# Mutating a minibinder against bis(5'-nucleosyl)-tetraphosphatase

The target is bis(5'-nucleosyl)-tetraphosphatase [asymmetrical].

Target sequence: MTTRSRSTDALVREYCAGVVLYSGEGENRRYLILRHRNGGHWSLPKGHIEPGESEEEAALREMREETGICHVEIVPGFRAASHYSFSRRGVPVEKEVVYFLGRTEETDVRLSKEHADWRWAEYDEALRTLTYDDTRQVLRQAEEWLKSS

Starting binder sequence: QFNLGSLSAKEWKGFYKYVLKNGSPEAVELFSKLYEGDNENIWRELYEKHKEYLKKYYELYKKAQQ

The predicted pose of the binder on its target:
């Protein structure tokens, strides 16, 4: 992955990883969603993949850094992606976030300074609360995976 | 579909300059935040809120190039 921008006709690509993290089973299943401090939007835990990291390593590191949650059991076979674009100081950026699906029994959250709030929300509430449709689509995929597994 | 974030840097700059010259004060303010800003979350919020307005200006910009 490269984050380096170029001069004319530059397009920066950013590559991130995160986890759709849940706790509980069946009707008691709750998904972790986070509220960003500035702007107040709700999203899933994620962050940039660093040189030398696998996607899974980055996702788990970002989970620890953002929430303090260290014991996550990755559900085999689930991998979903979201894509979106924005501009940074006149340079277009295309961003891909790869999500794994994980389970935890650690529900105590210790937020980094980047986030103002968190919620362990059941599926319908999580869908209603997440701000962006690309993230909601990832959550739908995770719920369907869990129901069919 | 119109996707502002997928424009090349040259196209985006040309579009921004068009709006600076021809846009309403409100358009100039919005586009300055989109072009000059460096916070992706603010960018996404503004883009989604104003998507049709942005598309309208983009169509005007493209027409002006003809």

Every structure and every effect on binding described here comes from computation, not from experiment.

## Design 1: N41D

When N41D is applied, contact with the target should weaken sharply. Binder Asn41, in helix 3, rests against target His41, and its backbone hydrogen-bonds to target Tyr132. Aspartate adds negative charge with little change in shape, but the variant cannot be placed reliably, so the cause is unclear.

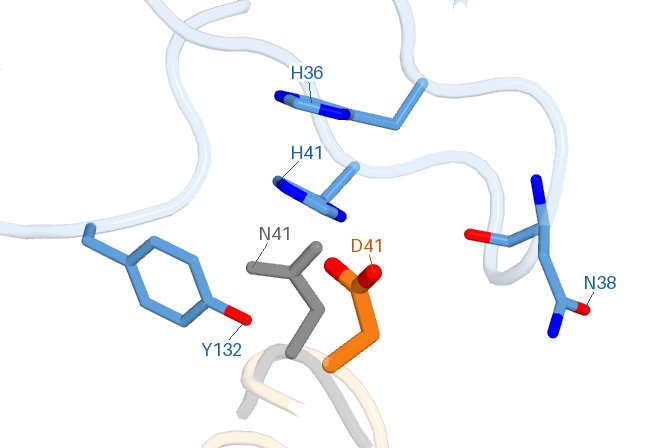
N41D overlaid on the earlier complex, with the old side chain gray, the new one orange, and target His36, Asn38, His41 and Tyr132 blue. Throughout, dashed lines are the polar contacts of just the one model drawn; the description keeps to bonds found in a majority of the models.

## Design 2: K33A

K33A is predicted to make binding stronger. Neither residue at this helix 2 position touches the target consistently, and binder Glu40 loses its packing against target Lys95, so the contacts do not explain the gain. K33A is carried forward.

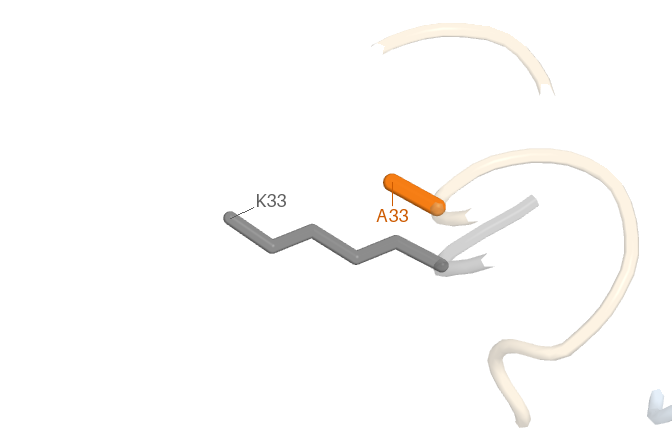
K33A, with no target residue near enough to draw.

## Design 3: E48Q

Predicted binding by the E48Q variant trails that of the best design so far. In helix 3, binder Glu48 only grazes target Tyr132, whereas glutamine hydrogen-bonds to the backbone of target Thr131. Other contacts appear too, but binder Leu4 loses its packing on target Ser85, Phe86 and Ser87, which may outweigh them.

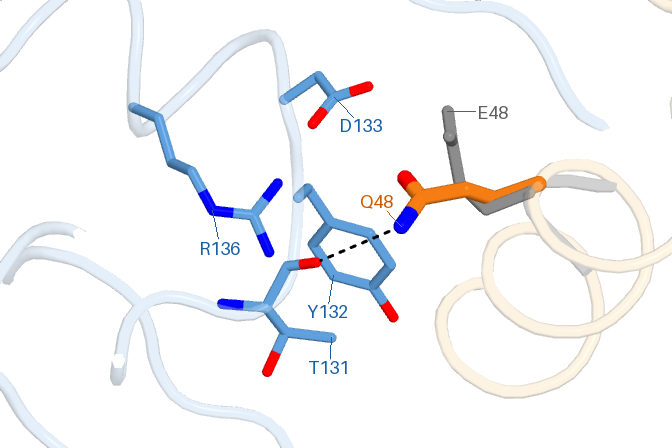
E48Q beside target Thr131, Tyr132, Asp133 and Arg136.

## Design 4: R44Q

With R44Q, the hold on the target should loosen greatly. Binder Arg44, in helix 3, lies against target Tyr84 and Tyr132 and forms a salt bridge with target Asp134. Glutamine is shorter and uncharged, which may be why no dependable complex emerges.

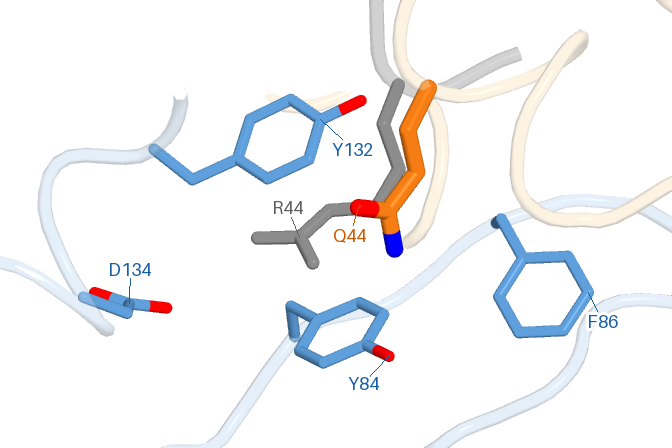
R44Q with target Tyr84, Phe86, Tyr132 and Asp134.

## Design 5: L4M/Y35N

L4M/Y35N makes modelled binding much weaker. Binder Leu4, in a loop, covers target Ser85, Phe86, Ser87 and Pro92. Binder Tyr35, in helix 2, leans on target Gly90, and their backbones hydrogen-bond. The variant's placement is uncertain, and neither mutation can be blamed alone.

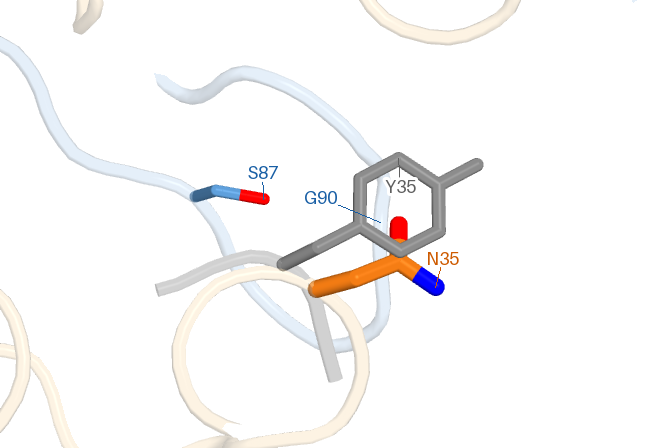
Y35N near target Ser87 and Gly90.

## Design 6: A9I/E36D

Computed binding by A9I/E36D falls far behind the best design so far. In helix 1, binder Ala9 only brushes the target, while isoleucine presses against target Asp9, Ala10, Val91 and Pro92. Binder position 36 hardly reaches target Arg89 either way. Binder Leu4 loses its packing along target Ser85 to Ser87, suggesting that added contact in one place can disturb the fit elsewhere.

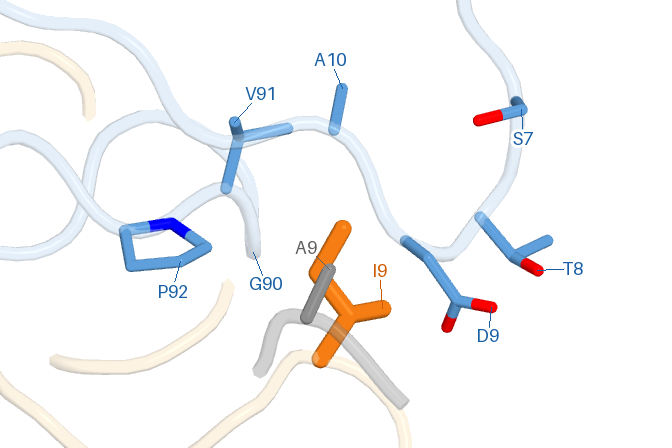
A9I among target residues including Asp9, Ala10, Val91 and Pro92.

## Design 7: W43T

Once W43T is made, contact with the target should strengthen. Binder Trp43, in helix 3, lies across target Ser85, Phe86 and Ser87. The much smaller threonine sits against target Ser87 and hydrogen-bonds to its backbone. Binder Tyr47 gains contact with target Ser85, although binder Leu4 gives up target Ser85 and Ser87. A small hydroxyl-bearing side chain may suit this strand's polar backbone better than a bulky ring. W43T is kept alongside K33A.

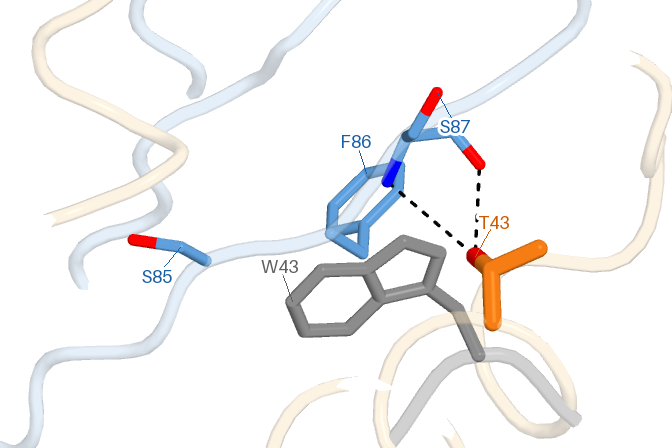
W43T against target Ser85, Phe86 and Ser87.

## Design 8: E36L/N41D

E36L/N41D is expected to make binding far weaker. Binder Glu36, in helix 2, scarcely meets target Arg89, and binder Asn41 rests on target His41. The variant has no trustworthy bound arrangement. This echoes design 1, though the two mutations' effects cannot be separated here.

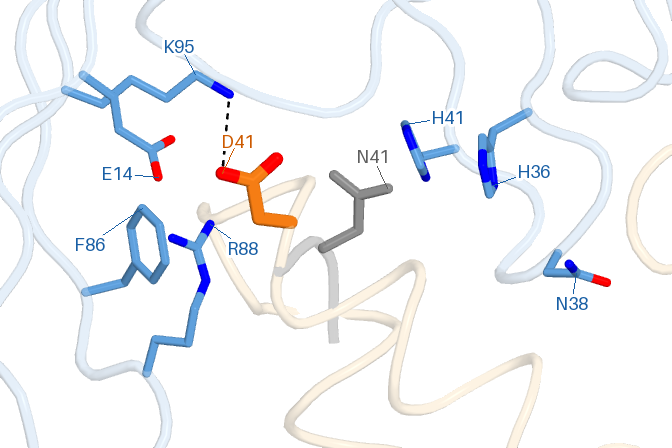
N41D with nearby target residues including His36, Asn38 and His41.

## Design 9: W12Q

The W12Q variant is predicted to bind far less well than the best design so far. Binder Trp12, in helix 1, hydrogen-bonds to target Ser87 and spans target Ser87, Gly90 and Pro92. Glutamine can donate a hydrogen bond but lacks the broad ring, a plausible reason why the variant finds no clear position.

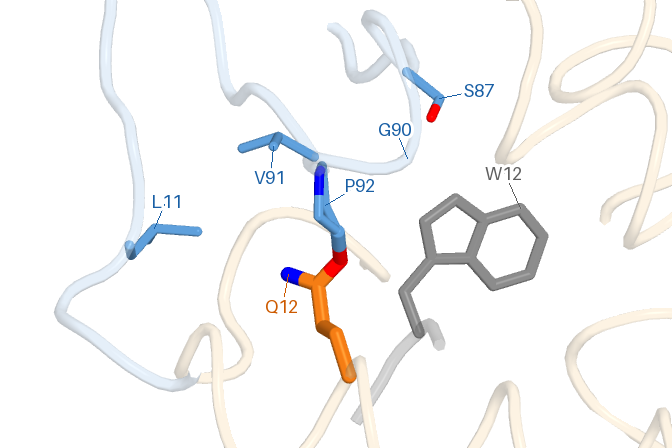
W12Q with target Leu11, Ser87, Gly90, Val91 and Pro92.

## Design 10: K10D

When K10D is applied, binding should persist about unchanged. Binder Lys10, in helix 1, shares a backbone hydrogen bond with target Thr8. Aspartate loses this bond and sits near the like-charged target Asp9. Both changes look unfavorable, so this spot seems tolerant. Lysine stays.

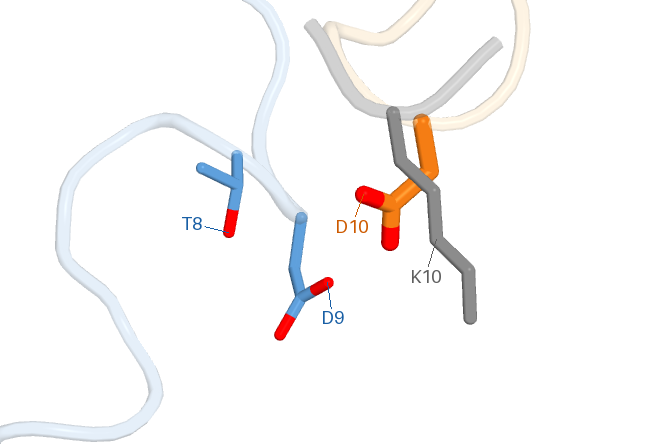
K10D next to target Thr8 and Asp9.

## Design 11: E40R/N41Q

E40R/N41Q makes computed binding much weaker. Binder Glu40, in helix 3, forms salt bridges with target Arg88 and Lys95, hydrogen-bonds to target Tyr84 and touches target Phe86, despite lying near target Glu14. Arginine would put positive charge beside those basic partners. Repulsion is plausible, but the complex is unreliable, and N41Q also alters the residue resting on target His41.

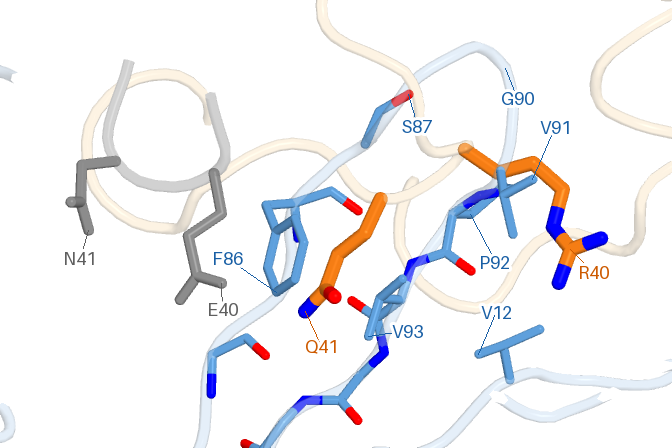
E40R/N41Q overlaid on the earlier complex, with target residues including Tyr84, Phe86 and Lys95.

## Design 12: R44I

Predicted binding by R44I lags far behind the best design so far. The variant cannot be positioned with confidence. Isoleucine offers hydrophobic surface for target Tyr84 and Tyr132 but cannot pair with target Asp134. Together with R44Q, this suggests that arginine's charge, reach or both matter.

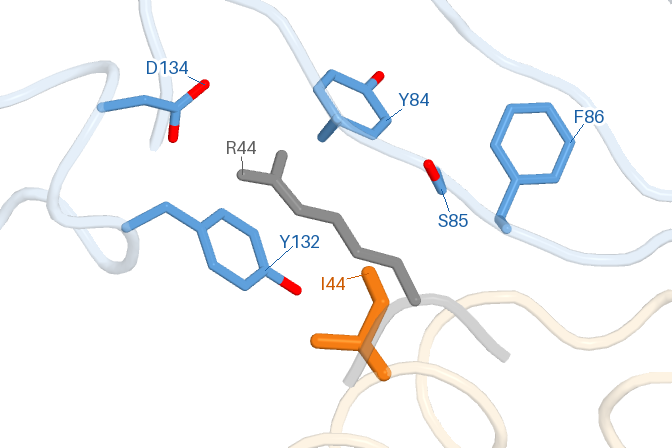
R44I overlaid on the earlier complex, with target residues including Tyr84, Tyr132 and Asp134.

## Design 13: N3I

With N3I, affinity should stay about level. Binder Asn3, in a loop, hydrogen-bonds to target Ser85, while isoleucine merely skims target Ser85 and Glu94. The bond appears dispensable, but the mutation is not kept.

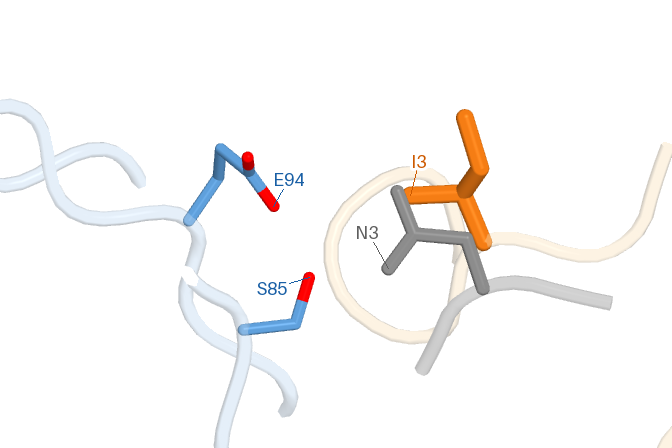
N3I near target Ser85 and Glu94.

## Design 14: K10L/E40Q

K10L/E40Q is predicted to make binding weaker. Binder Leu10 loses the backbone bond to target Thr8. Binder Gln40 still touches target Phe86 and hydrogen-bonds to target Lys95, but the salt bridges and the bond to target Tyr84 disappear. Since position 10 tolerates aspartate, E40Q is the likelier cause, though it is not tested alone.

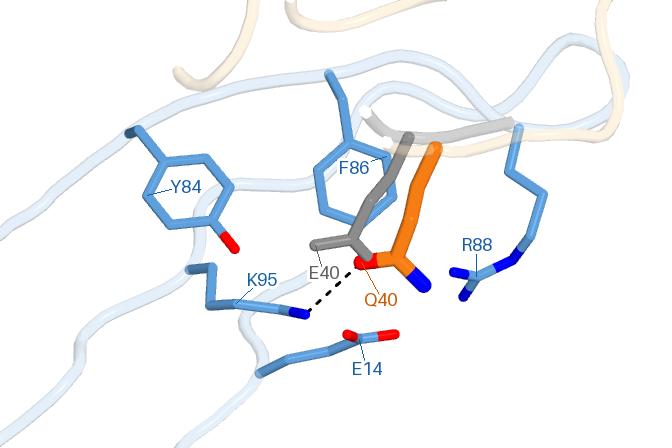
E40Q with target Glu14, Tyr84, Phe86, Arg88 and Lys95.

## Design 15: N41D/E45Q

Modelled binding by N41D/E45Q surpasses that of the best design so far. Binder Asp41 keeps contact with target His41 and adds target Asn38. Binder Glu45 only grazes target Tyr132, whereas Gln45 hydrogen-bonds to the backbone of target Gly39. Binder Asn39 and Glu48 also settle against target Asn38 and Tyr132, respectively.

N41D fares badly in designs 1 and 8, so context seems to matter. Removing a negative charge one helical turn away may offset the new one, or E45Q may supply the gain itself. Both mutations are carried forward.

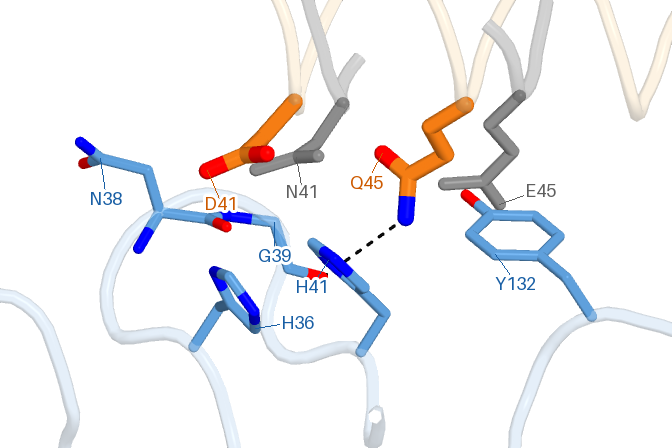
N41D/E45Q with target His36, Asn38, Gly39, His41 and Tyr132.

## Design 16: L4W/S6L

When L4W/S6L is introduced, contact with the target should weaken greatly. Binder Leu4 nestles against target Phe86 and Pro92, while binder Ser6 just reaches target Leu11. Both replacements add bulk and may crowd this loop, though there is no reliable complex to confirm it.

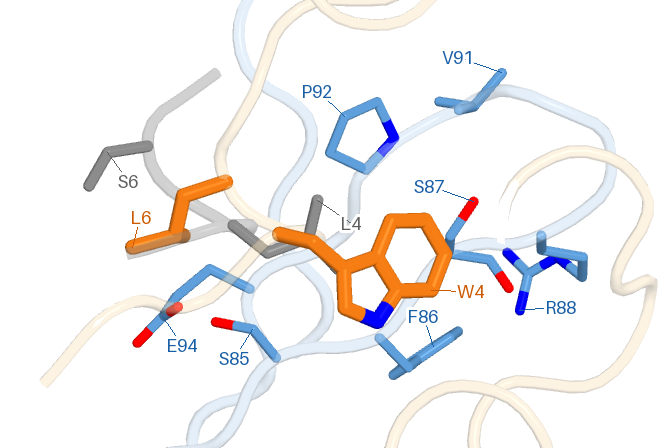
L4W/S6L overlaid on the earlier complex, with target residues including Ser85, Phe86 and Pro92.

## Design 17: S8N

S8N makes little difference to predicted binding. Binder Ser8, in a loop, touches target Asp9. Asparagine adds contact with target Thr8 and a hydrogen bond to the backbone of target Asp9. These extra contacts bring no clear benefit, and serine stays.

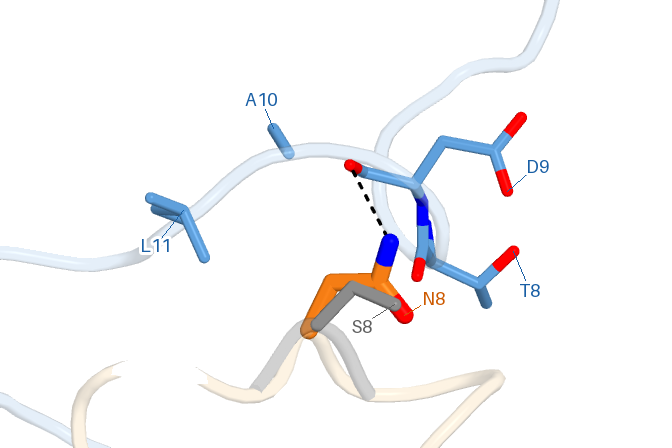
S8N beside target Thr8, Asp9, Ala10 and Leu11.

## Design 18: L4P/E36D

Expected binding by L4P/E36D falls far short of the best design so far. No convincing bound structure results. Proline restricts the backbone and could pull binder position 4 away from target Phe86 and Pro92. Binder Glu36 has little contact with target Arg89, yet every variant that changes it fares badly, so E36D may contribute.

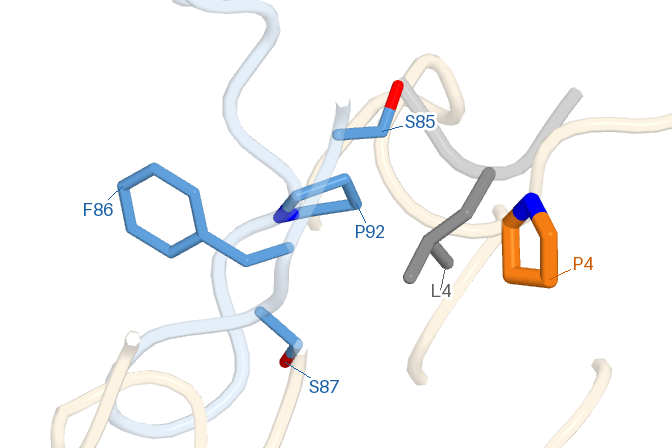
L4P overlaid on the earlier complex, with target Ser85, Phe86, Ser87 and Pro92.

## Design 19: L4M/L34Y

With L4M/L34Y, binding should weaken sharply. Binder Met4 retains target Phe86 and Pro92 and adds target Ser85 and Ser87. In helix 2, binder Tyr34 keeps leucine's backbone hydrogen bond to target Ser87 and also leans on that residue. The contacts do not explain the loss, and neither mutation is tested alone.

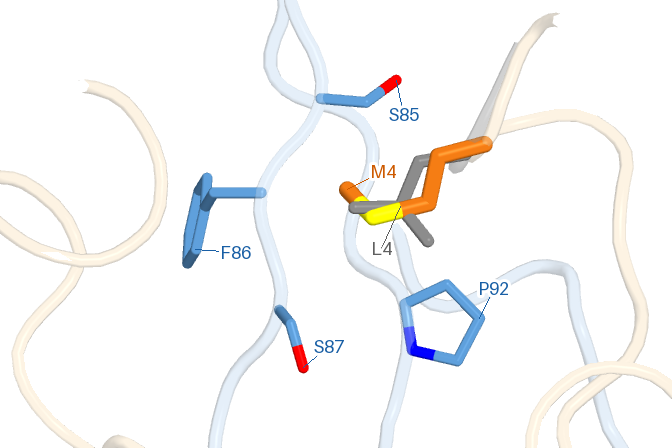
L4M against target Ser85, Phe86, Ser87 and Pro92.

## The final design and what the target wants

The best design overall is design 15, which carries K33A/N41D/W43T/E45Q and is predicted to bind far better than the start, with a confidently modelled interface.

Final binder sequence: QFNLGSLSAKEWKGFYKYVLKNGSPEAVELFSALYEGDNEDITRQLYEKHKEYLKKYYELYKKAQQ

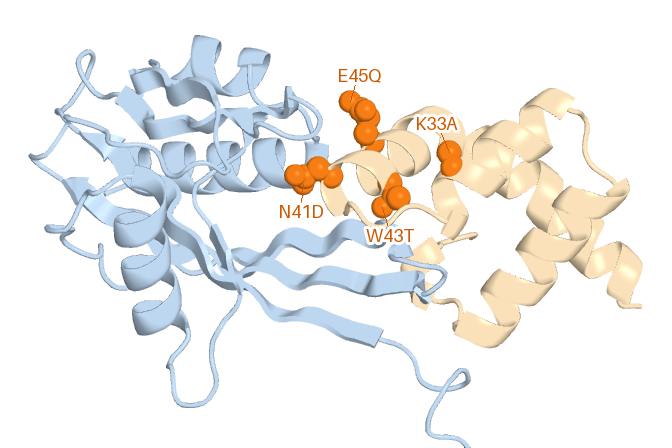
The final complex, with the target pale blue, the binder pale orange and side chains that differ from the start as orange spheres.

The predictions favor a binder that grips the target from Tyr84 to Lys95. The clearest needs are a long, positive Arg44 for target Tyr84, Tyr132 and Asp134, and a broad aromatic Trp12 over target Ser87, Gly90 and Pro92. Paired mutations also point, less directly, to an acidic Glu40 facing target Lys95 and to Leu4 against target Phe86 and Pro92.

They also favor a small, polar Thr43 that bonds to the backbone of target Ser87, alanine at binder position 33, and Asp41 together with Gln45 near target Asn38, Gly39 and His41. Binder positions 3, 8 and 10 tolerate the single mutations tried. The predictions argue against replacing binder Trp12 or Arg44, neutralizing or reversing Glu40, introducing E48Q, or using Asp41 without Gln45, and they suggest caution at binder positions 4 and 36, even when a variant gains contacts.